# Side-chain substitutions in a minibinder against a YchJ-like NTF2-like domain

A loop tryptophan, accompanied by phenylalanine, tyrosine and histidine rings, gave this site its aromatic character. The target was the YchJ-like middle NTF2-like domain-containing protein from Gallaecimonas, and the binder was a 68-residue minibinder.

Target sequence: MQPDCLCGSALPYDRCCGPLHQGAEAANAEALMRARYCAHVVNRPQFILDSWHGSSRPSLADIAPFVALPWHDLVILGHQAGPSESFVTFLARYQDGDKLAFHLEKSRFVKEEGRWYFHSGSYPEPERNGPCPCGSGRKYKSCCRP

Starting binder: MTLEELVRERLRERLPWFRDDYEARIELAAKASDDPLKNVYIVQVINPNGTVLAMVALFPDQEIRSVF

Here is the predicted structure of the unmutated complex.
């Protein structure tokens, strides 16, 4: 039995992000987001660049330090799906010394010529009554919110 | 303009909830230039409780972008 995909989907890698890393098209923006996260974890930076919309694509050298970060997990918090534009809100955490740091992002994806691309992100504030991004299971207002 | 001033200006533009009492922790991620304003930086936004609320990249074009 293979371990679950590191993107947190509860599917094995070979039935989740692996096919996308091998060239299959993402069925939707959430699938692409999971594969982009997993590409950081498994060190496939070219996948990250190839799935980045050309209008804002960085160089390999620019993204390499972020691929090297000790990513811990991914949680998809929301998916606003549209036919040619979609938004995926996610929480990614990485080990920062003795603590987990978190990254909350609402990522915009666009579909062009039948393919989904990551375009840009925005950075919402954690909801005060929502789960704390630190992963404690407590509400943000009762945990990490100042 | 210092690097810290540039970073905080971009954070105010991109993070509407950013507050002046938050720390912007800046780490050089990759050197692209002798101009300190034109390199790749990891920027962590830290609240007064010490919690990292965001991690963004500042790129050599002086713009904040996603790391994913």
């Amino acid at each position: 039995m293979q371990p679950d995909c590191l993107c947190g989907s509860a599917l094995p890698y070979d039935r989740c992000c692996g096919p996308l890393h091998q060239g299959a098209e993402a069925a939707n923006a959430e699938a692409l987001m999971r594969a982009r996260y997993c590409a950081h974890v498994v060190n496939r930076p070219q996948f990250i660049l190839d799935s980045w919309h050309g209008s804002s694509r960085p160089s390999l050298a620019d993204i390499a330090p972020f691929v090297a970060l000790p990513w811990h997990d991914l949680v998809i918090l929301g998916h606003q799906a549209g036919p040619s534009e979609s938004f995926v809100t996610f929480l990614a955490r990485y080990q920062d010394g003795d603590k987990l740091a978190f990254h909350l992002e609402k990522s915009r994806f666009v579909k062009e010529e039948g393919r989904w691309y990551f375009h840009s992100g925005s950075y919402p504030e954690p909801e005060r009554n929502g789960p704390c991004p630190c992963g404690s299971g407590r509400k943000y207002k009762s945990c990490c919110r100042p | 303009m210092t690097l810290e001033e540039l970073v905080r200006e971009r954070l105010r533009e991109r993070l509407p909830w950013f507050r002046d009492d938050y720390e912007a922790r800046i780490e050089l991620a990759a050197k692209a230039s002798d101009d300190p304003l034109k390199n790749v930086y990891i920027v962590q936004v830290i609240n007064p409780n010490g919690t990292v609320l965001a991690m963004v990249a500042l790129f050599p074009d002086q713009e904040i972008r996603s790391v994913f």

All structures and effects on binding were computed by prediction, and none was measured. Each trial was compared with the parent sequence, meaning the best design up to that point.

## Trial 1: M55L

M55L improved predicted binding relative to the starting sequence. In the binder's third strand, Met55 had packed against target Leu69, Trp71 and Tyr94. Leucine gave up Leu69 but added packing on target His103, keeping the backbone hydrogen bond to that residue. A shorter, branched side chain may have fitted these rings better, and Leu55 was carried forward.

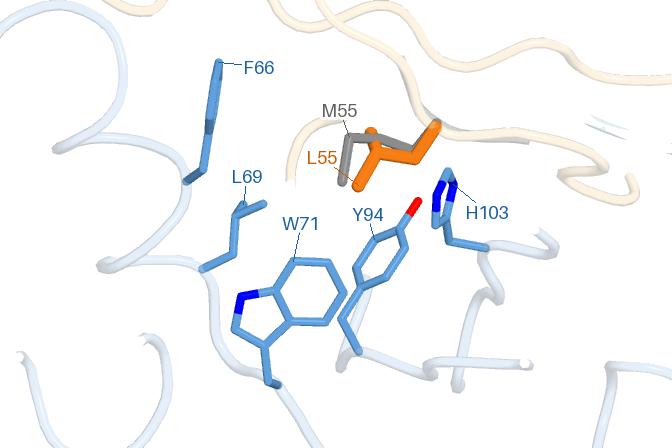
M55L beside target Trp71, Tyr94 and His103, with the old side chain gray, the new one orange and target residues blue. Dashes in these pictures mark polar contacts in a single prediction; the discussion ignores those that don't recur across predictions.

## Trial 2: S66G

S66G amounted to a downgrade in modelled binding. Ser66, in the binder's tail, had hydrogen-bonded to target Glu105 and rested against Phe118. Glycine retained only the backbone bond to target Tyr123, and probably made the tail more flexible too.

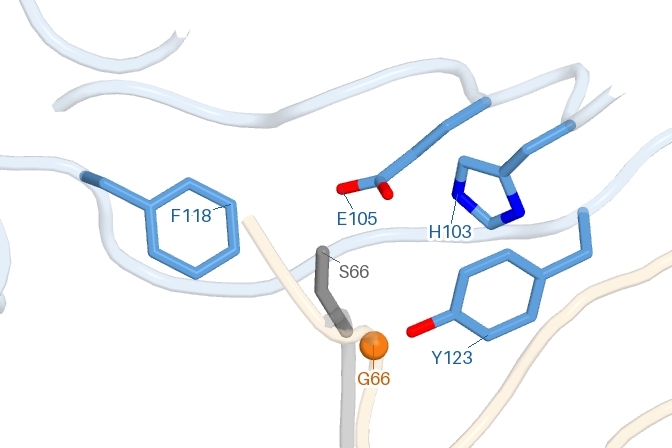
S66G with target Glu105, Phe118 and Tyr123.

## Trial 3: A57W

With A57W, the binder was predicted to hold the target more loosely. Both side chains at this third-strand position touched target Phe66, but with tryptophan present, binder Ile42 lost target Phe66 and Leu69. The bulky indole apparently disturbed neighboring packing, and gains elsewhere did not compensate.

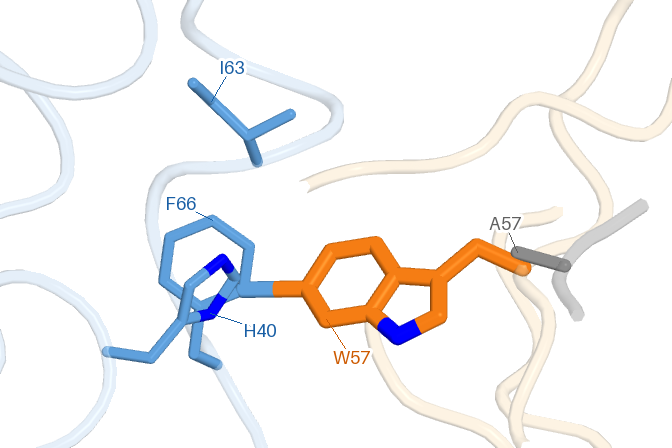
A57W with target His40, Ile63 and Phe66.

## Trial 4: R14Y

R14Y weakened computed binding relative to the parent sequence. Arg14, in the binder's first helix, had hydrogen-bonded to the backbone of target Gly121, whereas tyrosine only grazed target Tyr123. Trading a polar bond for so little packing may have been the cost in this background.

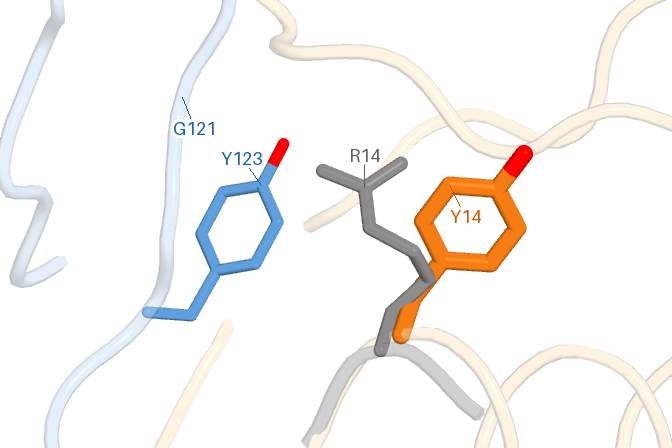
R14Y with target Gly121 and Tyr123.

## Trial 5: L53S/V67S

The pair L53S/V67S was a predicted step down. Third-strand Leu53 had packed against target Phe102 and Tyr140, while serine scarcely reached Phe102. In the binder's tail, Ser67 kept target Phe66 but lost valine's contact with Trp71 and its backbone bond to His40. Both substitutions removed hydrophobic surface, and their effects could not be separated.

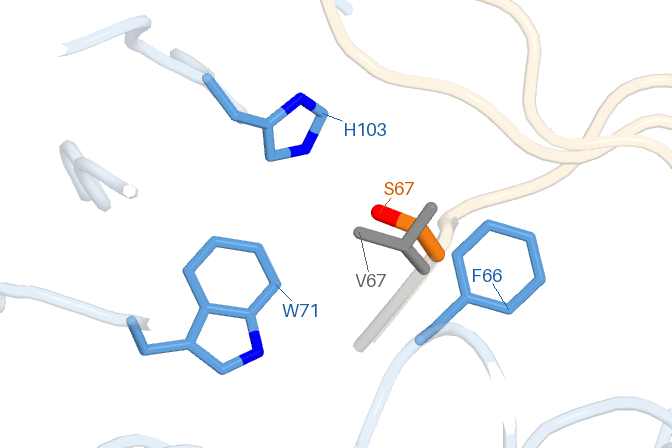
V67S with target Phe66, Trp71 and His103.

## Trial 6: P60N

P60N gave a binder expected to bind less tightly. Its loop proline had leaned on target Asp62, which asparagine hardly touched, and binder Val40 lost target Phe66. Proline's restricted backbone may have helped hold the loop in place.

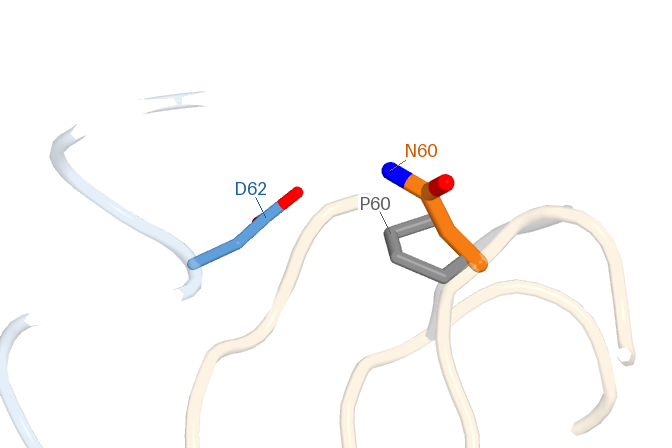
P60N with target Asp62.

## Trial 7: N47F

N47F left predicted binding essentially unchanged. In the parent sequence, loop residue Asn47 lay against target Pro146. Phenylalanine kept that contact and reached target Tyr140, but binder Leu53 lost Tyr140 and binder Asn49 lost Pro146. Gains and losses seemed to cancel, and Asn47 stayed.

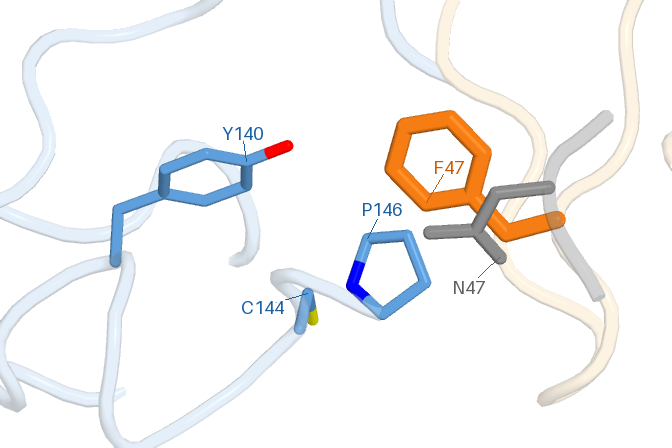
N47F with target Tyr140, Cys144 and Pro146.

## Trial 8: I64H

I64H was a large downgrade in modelled binding. Ile64, in the binder's fourth strand, had no persistent target contact, and the variant could not be placed reliably on the target. Contacts therefore did not explain the result, though isoleucine may have supported the binder's own fold just ahead of the tail.

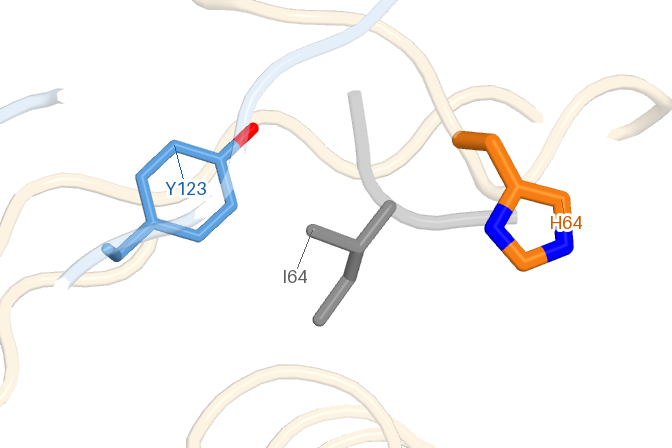
I64H near target Tyr123, with the variant laid onto the earlier design's pose.

## Trial 9: A32Y

With A32Y, the binder was predicted to grip the target more tightly. Alanine in this binder loop had made no lasting contact. Tyrosine hydrogen-bonded to target Ser59 and Asp62 and packed against Asp62, so its ring and hydroxyl appeared well suited to this polar patch. Binder Ala30 also gained target Ala61, and binder Asn49 gained hydrogen bonds to target Lys99 and Cys143. The parent sequence now carried A32Y/M55L.

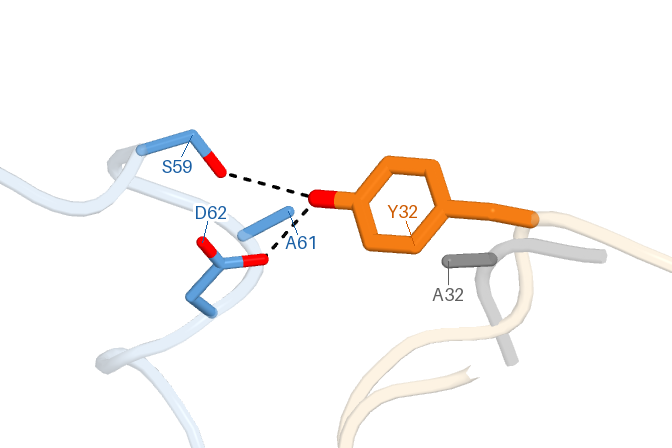
A32Y with target Ser59, Ala61 and Asp62.

## Trial 10: A30G

A30G sharply weakened computed binding relative to the new parent sequence. Removing this first-strand methyl group ended the contact with target Ala61, and the backbone pairing between binder Val52 and target Phe102 also disappeared. Glycine's poor strand propensity may explain why so small a change cost so much.

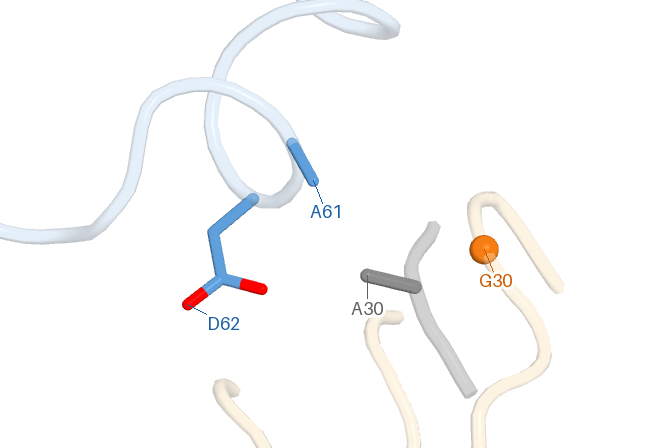
A30G with target Ala61 and Asp62.

## Trial 11: V56I

V56I came out as a major predicted downgrade. Valine and isoleucine both packed against target Tyr123 from the binder's third strand, so the local contact offered no explanation. Farther away, binder Ala30 lost target Ala61 and binder Tyr32 lost its bond to target Ser59. The extra carbon may have shifted how the binder sat.

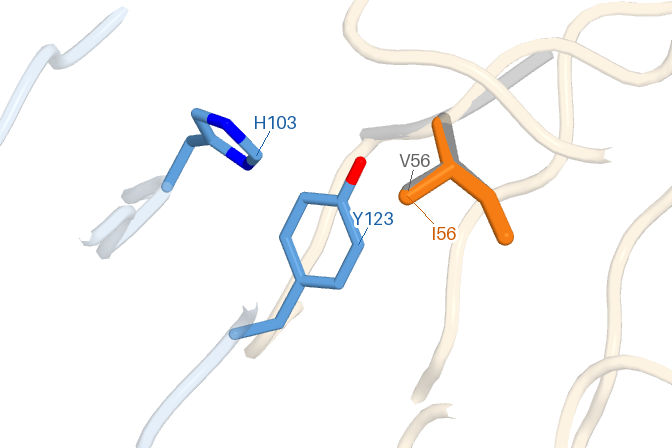
V56I with target His103 and Tyr123.

## Trial 12: Y32R

Y32R made for looser modelled binding. Arginine kept the hydrogen bond to target Ser59 and formed a salt bridge with Asp62, but tyrosine's packing on Asp62 was gone, as was binder Ala30's contact with target Ala61. A rigid ring with a polar tip seemed more useful here than a flexible, complementary charge.

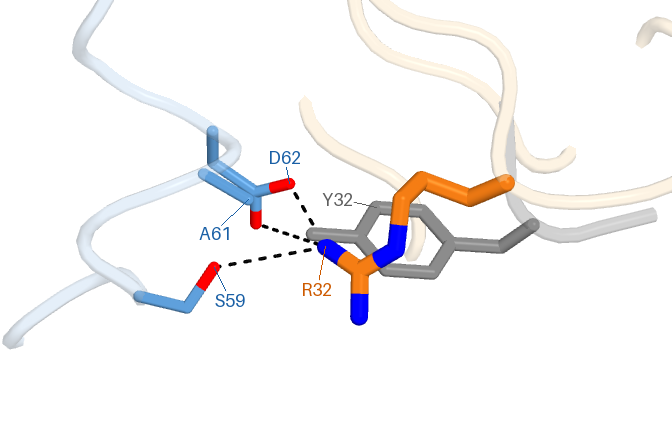
Y32R with target Ser59, Ala61 and Asp62.

## Trial 13: I42L/A54Y

Together, I42L/A54Y reduced predicted binding. In the binder's second strand, Leu42 kept target Phe66 but lost Pro65. In the third, Tyr54 preserved alanine's backbone pairing with target Phe102, adding packing on target Leu104 and Tyr123 and a hydrogen bond to the Pro124 backbone. However, binder Tyr32 lost its bond to target Ser59. The new contacts may have come at the expense of better ones, though neither substitution could be blamed alone.

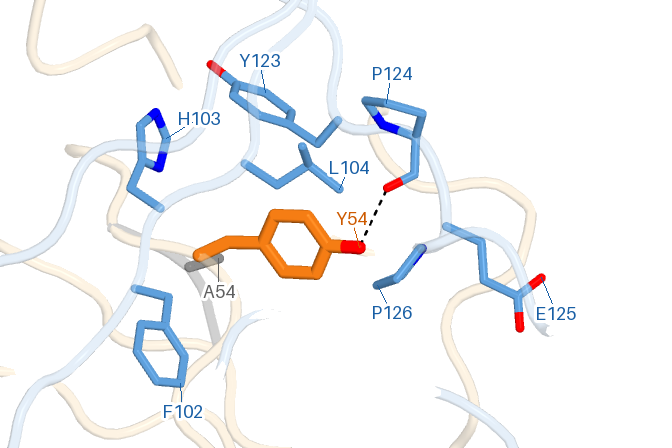
A54Y with target Phe102, Leu104, Tyr123 and Pro124.

## Trial 14: N47D

N47D was a severe setback for computed binding. In this parent sequence, Asn47 hydrogen-bonded to the backbone of target Cys144, whereas aspartate merely brushed Cys144 and Arg145. Aspartate lacks the amide donor, but so did the phenylalanine tolerated earlier. A poorly accommodated negative charge was thus a plausible cause, even with a target arginine nearby.

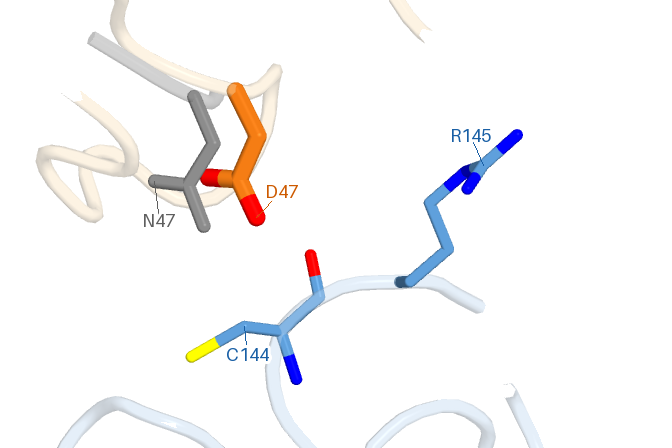
N47D with target Cys144 and Arg145.

## Trial 15: F68A

With F68A, the binder was expected to bind more loosely. Its terminal phenylalanine had nestled among target Met33, Trp71, Phe90, Ala92 and His103. Alanine kept only Phe90 and the backbone bond to target Arg36, presumably leaving the pocket underfilled. Binder Ser66 and Val67 also lost contacts, suggesting that the ring anchored the whole tail.

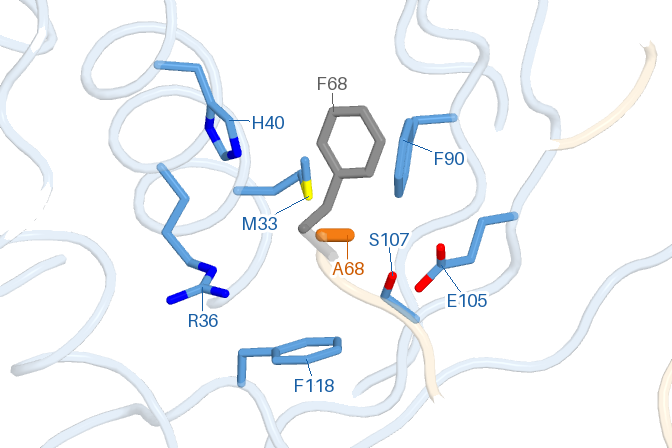
F68A with target Met33, Arg36, His40 and Phe90.

## Trial 16: R14Y/L55V

R14Y/L55V improved predicted binding relative to the parent sequence, and both substitutions were kept. Binder Tyr14 again exchanged the bond to target Gly121 for a glancing contact with Tyr123. Binder Val55 retained target Tyr94 and His103 but gave up Phe66, Leu69 and Trp71, while binder Arg65 gained a hydrogen bond to the backbone of target Ser56.

These contacts did not readily explain the gain. Since R14Y alone had hurt, valine's preference for strands was a plausible contributor, but that earlier trial used a different parent sequence and L55V was never tested alone.

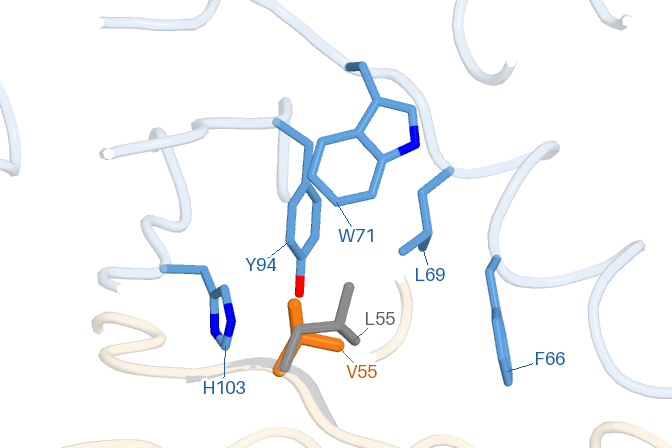
L55V with target Phe66, Leu69, Trp71, Tyr94 and His103.

## The R14Y/A32Y/M55V design

The best design overall differed from the start by R14Y/A32Y/M55V. Its predicted binding was far better, and its interface was modelled with confidence.

Final binder: MTLEELVRERLREYLPWFRDDYEARIELAAKYSDDPLKNVYIVQVINPNGTVLAVVALFPDQEIRSVF

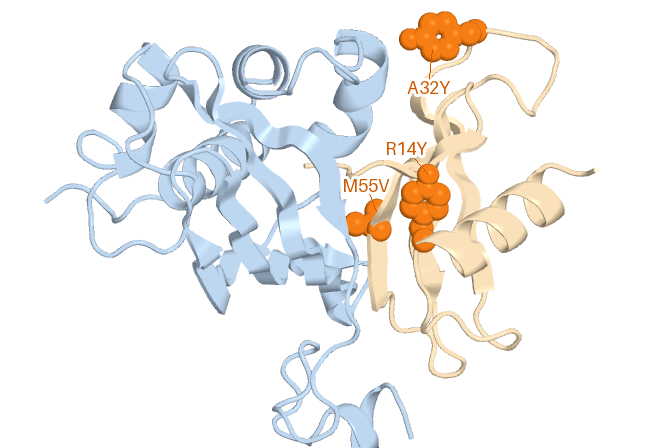
The whole final complex, with the target pale blue, the binder pale orange and the side chains that differ from the start as orange spheres.

## What this target wants from a binder

The predictions favored an anchored binder tail: a large aromatic at 68 in the pocket around target Trp71 and Phe90, a hydroxyl at 66 for target Glu105, and probably a hydrophobic residue at 67. They also favored a third strand paired with the backbone of target Phe102, carrying leucine or valine at 55, valine at 56, alanine at 57 and probably leucine at 53. At the patch around target Ser59 and Asp62, binder Tyr32 did best, supported by Ala30.

The changes to avoid in the binder were glycine at 30 or 66, extra bulk at 56 or 57, aspartate at 47, asparagine for Pro60 and histidine for Ile64. Added contacts or a new salt bridge did not guarantee better predicted binding when existing contacts slipped elsewhere.